Binder variants against a Victivallales HTH lacI-type protein

The surface that the binder covers on this HTH lacI-type domain-containing protein from Victivallales comprises an exposed strand, the partly hydrophobic helix beside it and an arginine-rich patch nearer the N terminus. The binder is a 68-residue miniprotein. All structures and binding effects described here are computed, not measured.

Target sequence: MPVTIHDLAKLAGLNASTISRALRNDPRVRKSTRELVRELARRHGYTPNLPARQLAAGRTGNIWFSFGSPQAAIELETAMALNDLVTRGKYDLQLVLHNNSPERLRQHLNKLCQKVADGVLVIPPGDTDACAGLTGLVNSLPVPVIMVDRYWAGLECPVVTSDNREPVRRMIDRCVEWGARSFYLEYAGSNPVSRNRAEAARACLAERNLPVLPYPDSGRIDNELPAAVLGNSGSFTPTGRAELYGAFFDGCDNSALRSFRHVIVCRQNFPAIAERAASILFGLLHDPEAEAPAFTEIPPREFLEL

Starting binder sequence: MGEILLFMQGDKFALKVFPNDDDDSDTNMFLFKDKEDLLEVAKEFLKYLGLPKVSDADNLEVDVDSLY

The predicted pose of the binder on its target:
Amino acid sequence: MPVTIHDLAKLAGLNASTISRALRNDPRVRKSTRELVRELARRHGYTPNLPARQLAAGRTGNIWFSFGSPQAAIELETAMALNDLVTRGKYDLQLVLHNNSPERLRQHLNKLCQKVADGVLVIPPGDTDACAGLTGLVNSLPVPVIMVDRYWAGLECPVVTSDNREPVRRMIDRCVEWGARSFYLEYAGSNPVSRNRAEAARACLAERNLPVLPYPDSGRIDNELPAAVLGNSGSFTPTGRAELYGAFFDGCDNSALRSFRHVIVCRQNFPAIAERAASILFGLLHDPEAEAPAFTEIPPREFLEL
Amino acid sequence: MGEILLFMQGDKFALKVFPNDDDDSDTNMFLFKDKEDLLEVAKEFLKYLGLPKVSDADNLEVDVDSLY
């Protein structure tokens, strides 16, 4: 039987957490203790206790999460949720950053053609229109692929994303209740998510006979009556001639908050998106012929007024 | 006070986050094939946790001060 952390703990007269930290060379464990534990591990042939997994049939036991930037709080939150779910599923999750570069995403996909991992979850670059040339590569991957949050036309893999339409309507209605008379849209991303938000906003405002204008590059809004700014995130610091309201996804920067009398934020449910994406991925890992929803929309977690 | 530990697990770069000193759960451990990716994520965890202590346990040759 392989030597375990628990066996090393008995041999060293230490608890298992001390053994784990010592093996990872944690400086909070005394140097002499770290040296003792590493020597015991070497002497007794200890190998790390990986999650129970089967390596037969060419499986690596690894899943990749390819995403753009940990500076985007939602992508980091998604990475944390996925890591918990994948580890509980007896796989190792590896984080691989494409830095919102379609060319780096291509490099990730090329390596996956060599089966360096058993499956992949991808939050594609923010400019998914620039990813259109990768469609064939994604659709021909020899391992399961799940697109998370963003996507583009022509993908055959499952997509798990947020509802990007109803939250926009609800936020517009709230801004109208506050007194907004005109609306400035900043859903400028080169991706279907931004376009769907803009489409929903224009349709909602048209039904209400309310004017919609592009957000000015200067951030100076020429409004005689209260107006609202609608955007992907609350990072805008406009100046207006009258009251301004804000409607954003996920959050609003403190500096941006000062520009608005009221702000409503739709918090997307990235933990639920991660759970659904991991569930679909594990289904495909167990049965490559399993049916999976092509497109799944997850409702928002909540709306917050700031 | 939180802590970030940088080390090797097998042939992978590892980043483990200790929100509290006694959390040894592997669910707070992230694996990377690329040291540069580990560093980018570590920077964001430093912001997320405030000013935690960073330890480079396996001599990854990381300029720890540049992460702050």

Each variant is built on and compared with the template, the best design so far, beginning with the starting binder. Residues belong to the binder unless marked as the target's.

Does K12T+T27Y+D37M weaken or strengthen the predicted association with the target? It weakens it. In the template, K12 rests against target Q94, T27 meets target N83 and D84, and D37 hydrogen-bonds to the backbone of target L97. Methionine would be a poor substitute in that bond, but the variant cannot be placed reliably and no single change can be blamed.

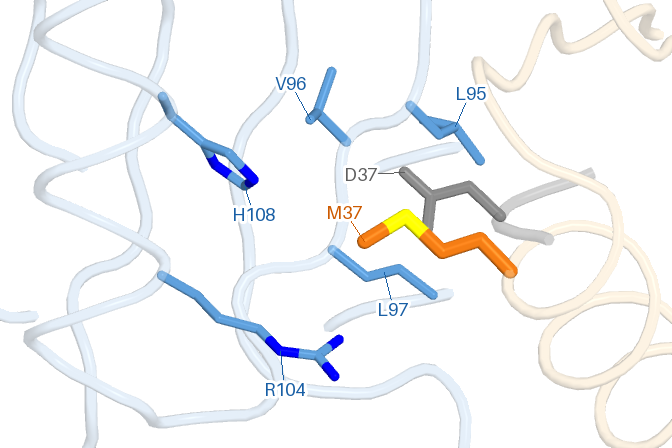
D37M near target L95, V96 and L97, with the old side chain gray, the new one orange and target residues blue. Dashes in these pictures mark polar contacts in a single prediction; some don't hold up in repeat predictions, and the text doesn't count them.

Judge F32L: does modelled binding drop? Yes, it drops. F32, on the binder's third strand, lies against target L95. The variant has no dependable pose, but the smaller leucine plausibly fills this hydrophobic contact less well than the ring.

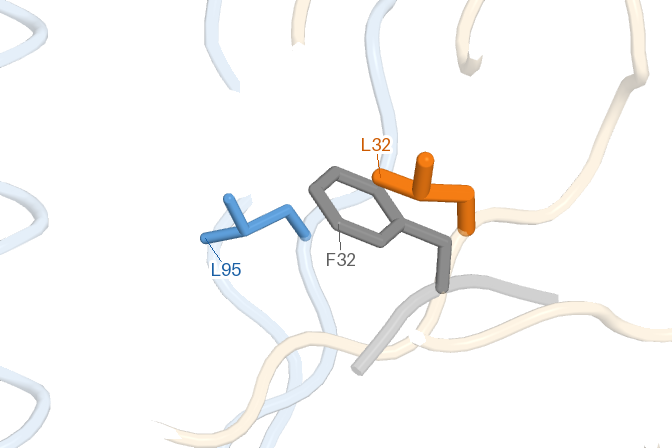
F32L beside target L95.

Does K12Q+M29Y+S55F reduce predicted affinity? No, it leaves it about as is, and the template stays. Q12 hydrogen-bonds to target Q94 where lysine only packed. Y29 keeps the backbone hydrogen bond to target N83, although T27 loses its own, and position 55 gives up a faint touch on target P27.

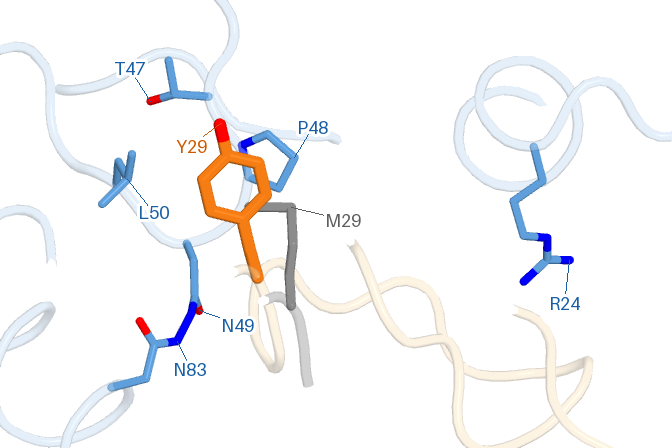
M29Y with target R24, L50 and N83.

Is it true that D24S would impair predicted recognition of the target? Not true; recognition stays steady. Serine leaves target S17 and R21, and D26 loses its salt bridge to target R24. As the binder shifts, L5 and F18 settle against that arginine, perhaps compensating.

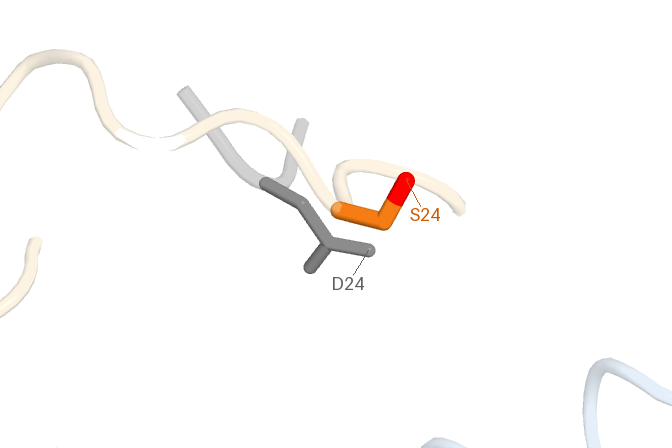
D24S, with the old binder laid onto the new pose.

If T27F+E44G were the only difference from the template, would computed binding remain the same? No, it would increase greatly, and this becomes the template. Position 27 gives up steady contact with target N83 and D84, while glycine only brushes target P70 and L76 where glutamate pressed on target P70 and Q71. The binder repositions, bringing N28, F30 and Y48 against target M80, L93 and A73, respectively. Removing the side chain at 44 may let the binder's helix seat better, though neither change is tested alone.

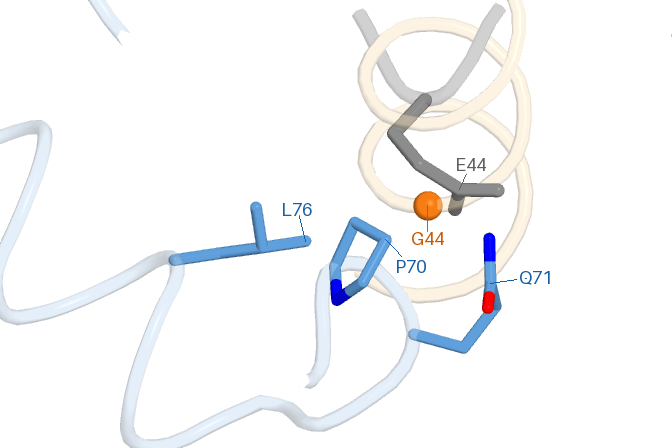
E44G with target P70, Q71 and L76.

Does Q9S weaken or strengthen the modelled association? It does neither. Although the pose moves, neither glutamine nor serine holds a lasting contact with the target here.

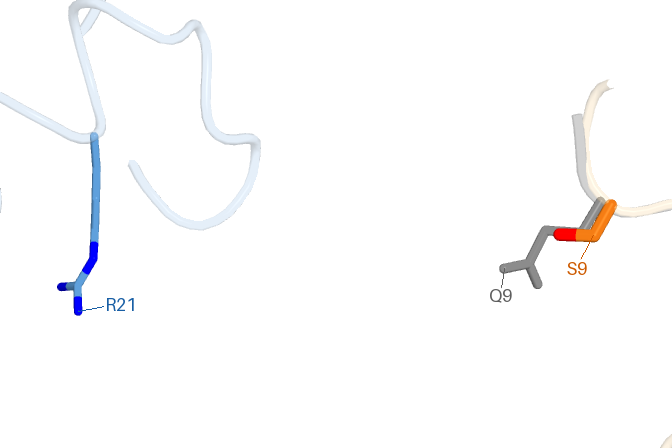
Q9S near target R21.

Judge K43R+G44Y+D58I: does predicted binding drop? Yes, it drops sharply. Positions 43 and 58 stay off the target, whereas Y44 presses on target P70, Q71 and L76. F30's packing and L31's backbone hydrogen bond with target L93 both disappear, as does Y48's contact with target A73. The bulky tyrosine may be levering the binder out of position.

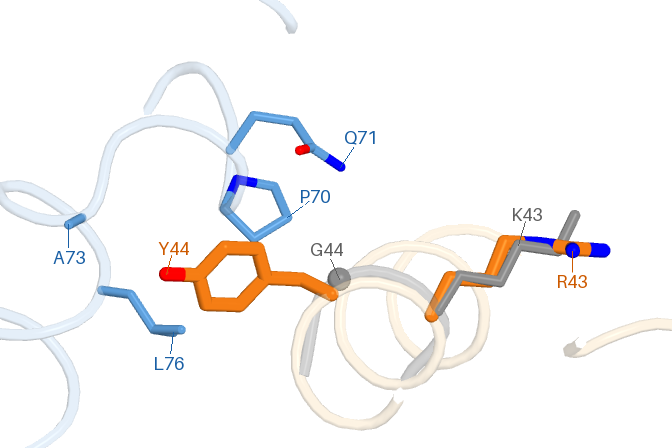
G44Y and K43R with target P70, Q71, A73 and L76, the old binder laid onto the new pose.

Does L31I+D37E+E40K reduce expected affinity? Yes, it reduces it. I31 keeps the backbone pairing with target L93 and L95, and positions 37 and 40 still meet target L97, so the contacts do not explain the loss.

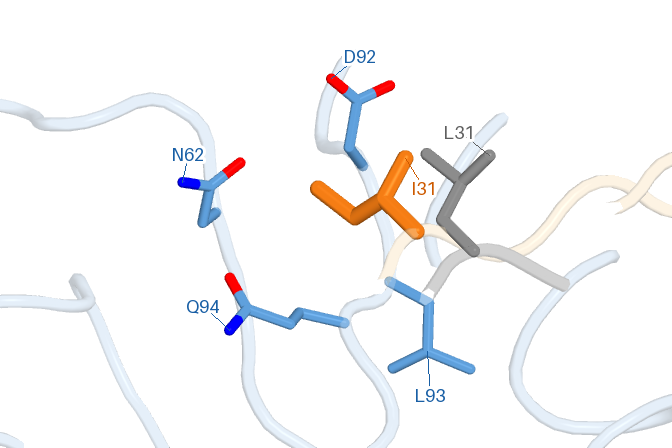
L31I with target N62, D92, L93 and Q94.

Is it true that K33E would impair modelled recognition? Not true; recognition improves, and the change joins the template. Either residue only grazes target Q94, but in the shifted pose F7 reaches target P27, while F18 packs against target R28 and D24 forms a salt bridge with it. Reversing the charge may help indirectly.

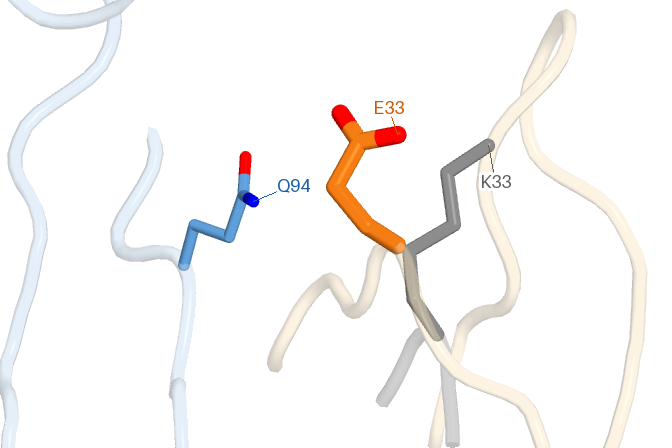
K33E beside target Q94.

If E3A were the only difference from the template, would predicted binding remain the same? Yes, about the same. Alanine loses the salt bridge to target R28, and the contacts just gained by F7, F18 and D24 vanish too. That suggests they contribute little, and leaves the benefit of K33E unexplained.

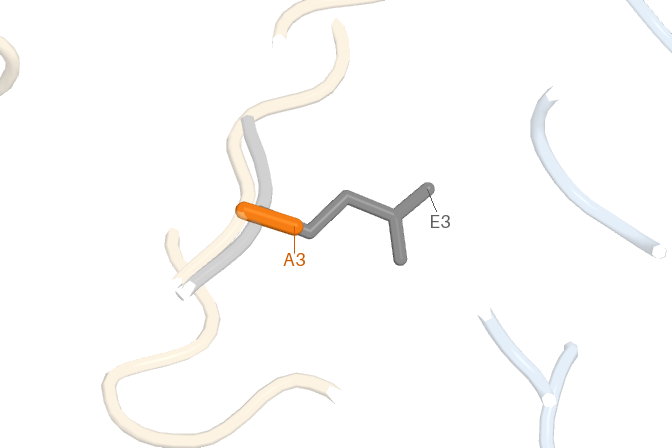
E3A, with the old binder laid onto the new pose.

Does N28H+E33R weaken or strengthen the computed association? It does neither. H28 stays against target M80 and hydrogen-bonds to target D84 instead of target N83. R33 gains packing against target W64 but approaches the positive charge of target K111, effects that may cancel.

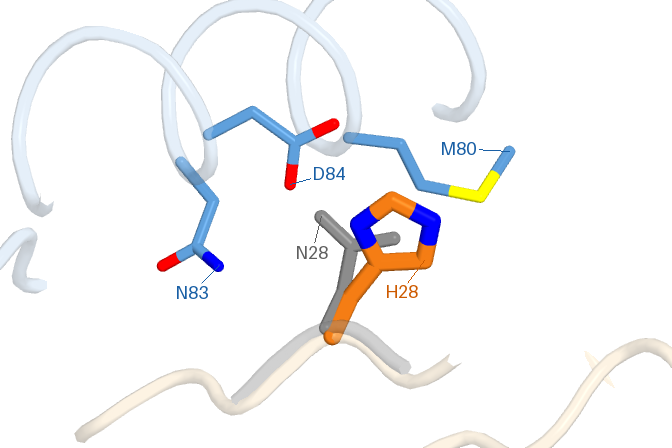
N28H with target M80, N83 and D84.

Judge E40L: does modelled binding drop? No, it holds steady. Leucine preserves both the backbone hydrogen bond to target Q71 and the packing against target L97, so the negative charge seems dispensable.

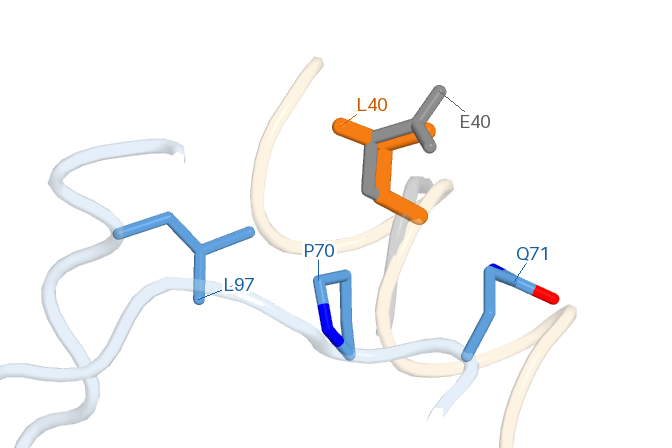
E40L with target P70, Q71 and L97.

Does F27G+L31I reduce predicted affinity? No, it leaves it much as is. F27 was only skimming target D84, and I31 maintains the strand pairing, while contacts elsewhere are both gained and lost. This hints that E44G mattered more than T27F, and that the loss with L31I+D37E+E40K arose in the binder's helix.

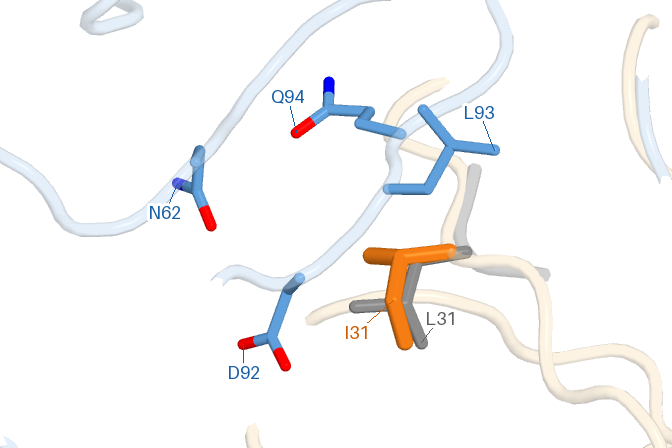
L31I beside target N62, D92, L93 and Q94.

Is it true that K16R+A57P would impair predicted recognition? True, it would. K16 rests on target P27 and A57 lightly touches the same region, but neither replacement holds a contact. F7, F18 and D24 also lose theirs, yet that was tolerated with E3A. The cause may instead be the loss of K16's packing, or proline constraining its loop.

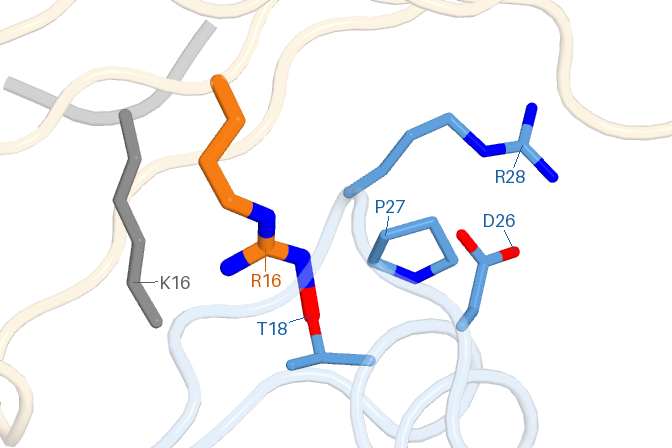
K16R with target T18, D26, P27 and R28.

If E3F+M29P+K53V were the only difference from the template, would expected binding remain the same? No, it would increase, and all three changes are carried forward. F3 forfeits the salt bridge to target R28, V53 remains off the target, and P29 just brushes target N83 and L93. Nearby, F27 settles on target D84 and N28 gains a backbone hydrogen bond to target N83, while K12 bonds to target Q94. Proline may shape this loop favorably, but its effect is not isolated.

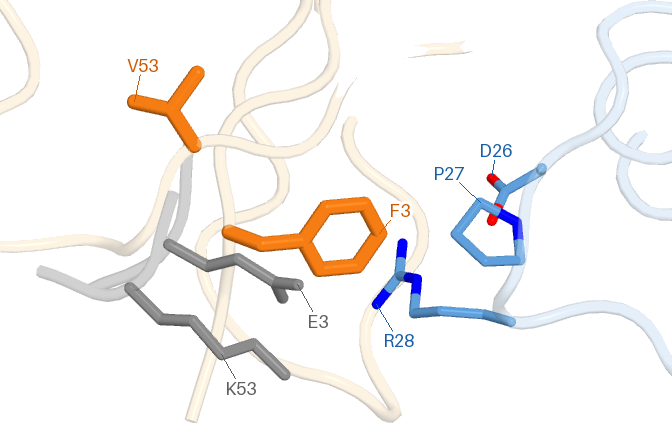
E3F and K53V with target D26, P27 and R28.

Does D24H weaken or strengthen the predicted association? It does neither. In this template D24 has only glancing contact with target S17 and R21, so little appears to be lost when histidine makes no lasting contact.

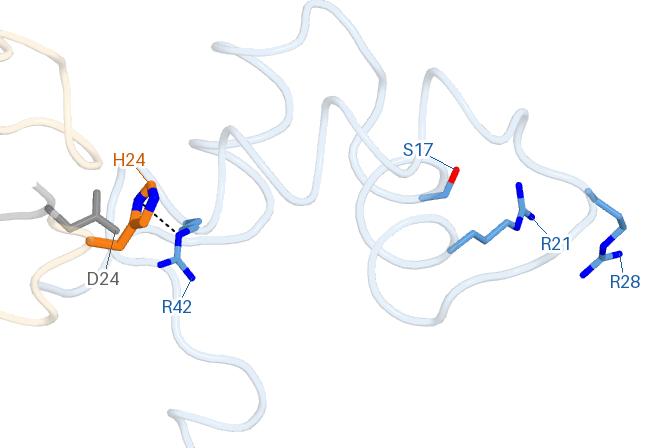
D24H with target S17, R21, R28 and R42.

Judge F18N+G44F: does computed binding drop? Yes, it drops. Position 18 loses only a faint touch on target R24. F44 lies against target P70, A72, A73 and L76, but the binder shifts, breaking hydrogen bonds from K12 to target Q94 and E40 to target Q71, and lifting Y48 off target M80. As with tyrosine, a ring at 44 seems to gain local contacts at the expense of the wider fit.

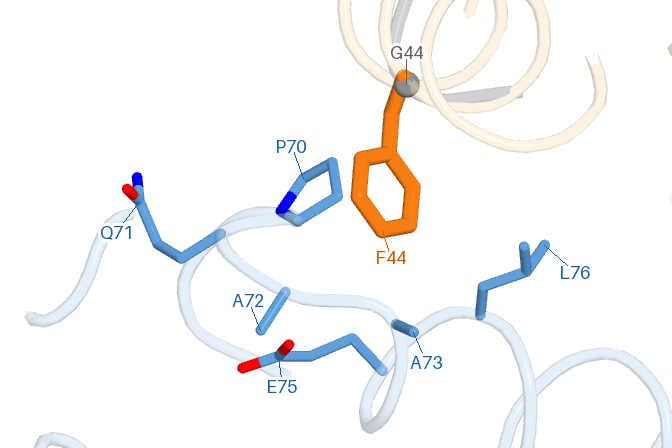
G44F with target P70, A72, A73 and L76, the old binder laid onto the new pose.

The best design overall carries E3F+T27F+M29P+K33E+E44G+K53V. It has a confidently modelled interface and is predicted to bind far better than the start.

Final binder sequence: MGFILLFMQGDKFALKVFPNDDDDSDFNPFLFEDKEDLLEVAKGFLKYLGLPVVSDADNLEVDVDSLY

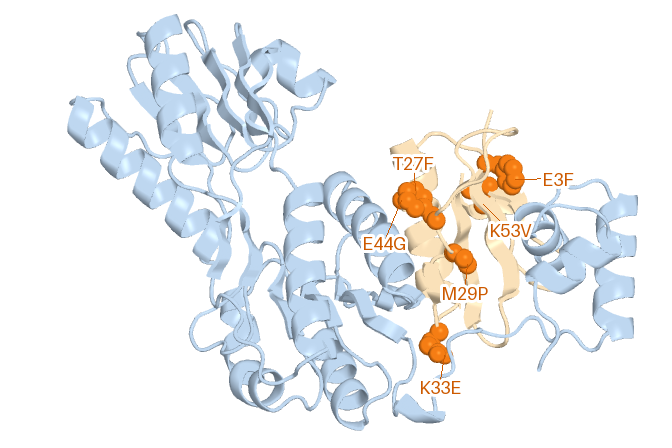
The final complex, with the target pale blue, the binder pale orange and side chains that differ from the start as orange spheres.

The predictions favor a binder that pairs a strand with the target's strand and covers the neighboring helix with hydrophobic side chains. Position 31 supplies backbone hydrogen bonds to target L93 and L95, as either leucine or isoleucine. On either side, F30 spans the target's helix and strand, and position 32 prefers phenylalanine to leucine against target L95. D37, V41, F45 and Y48 complete the interface around target L97, L76 and M80, though none is varied alone, and position 40 accepts glutamate or leucine.

The best predictions also have glycine at 44, facing target P70 and L76, glutamate in place of lysine at 33, and a proline-containing loop beside target N83. Individual salt bridges to the target's arginine patch appear expendable. The changes to avoid are shrinking F32 to leucine and, on the evidence of combined variants, placing a bulky ring at 44, replacing D37 or introducing K16R+A57P.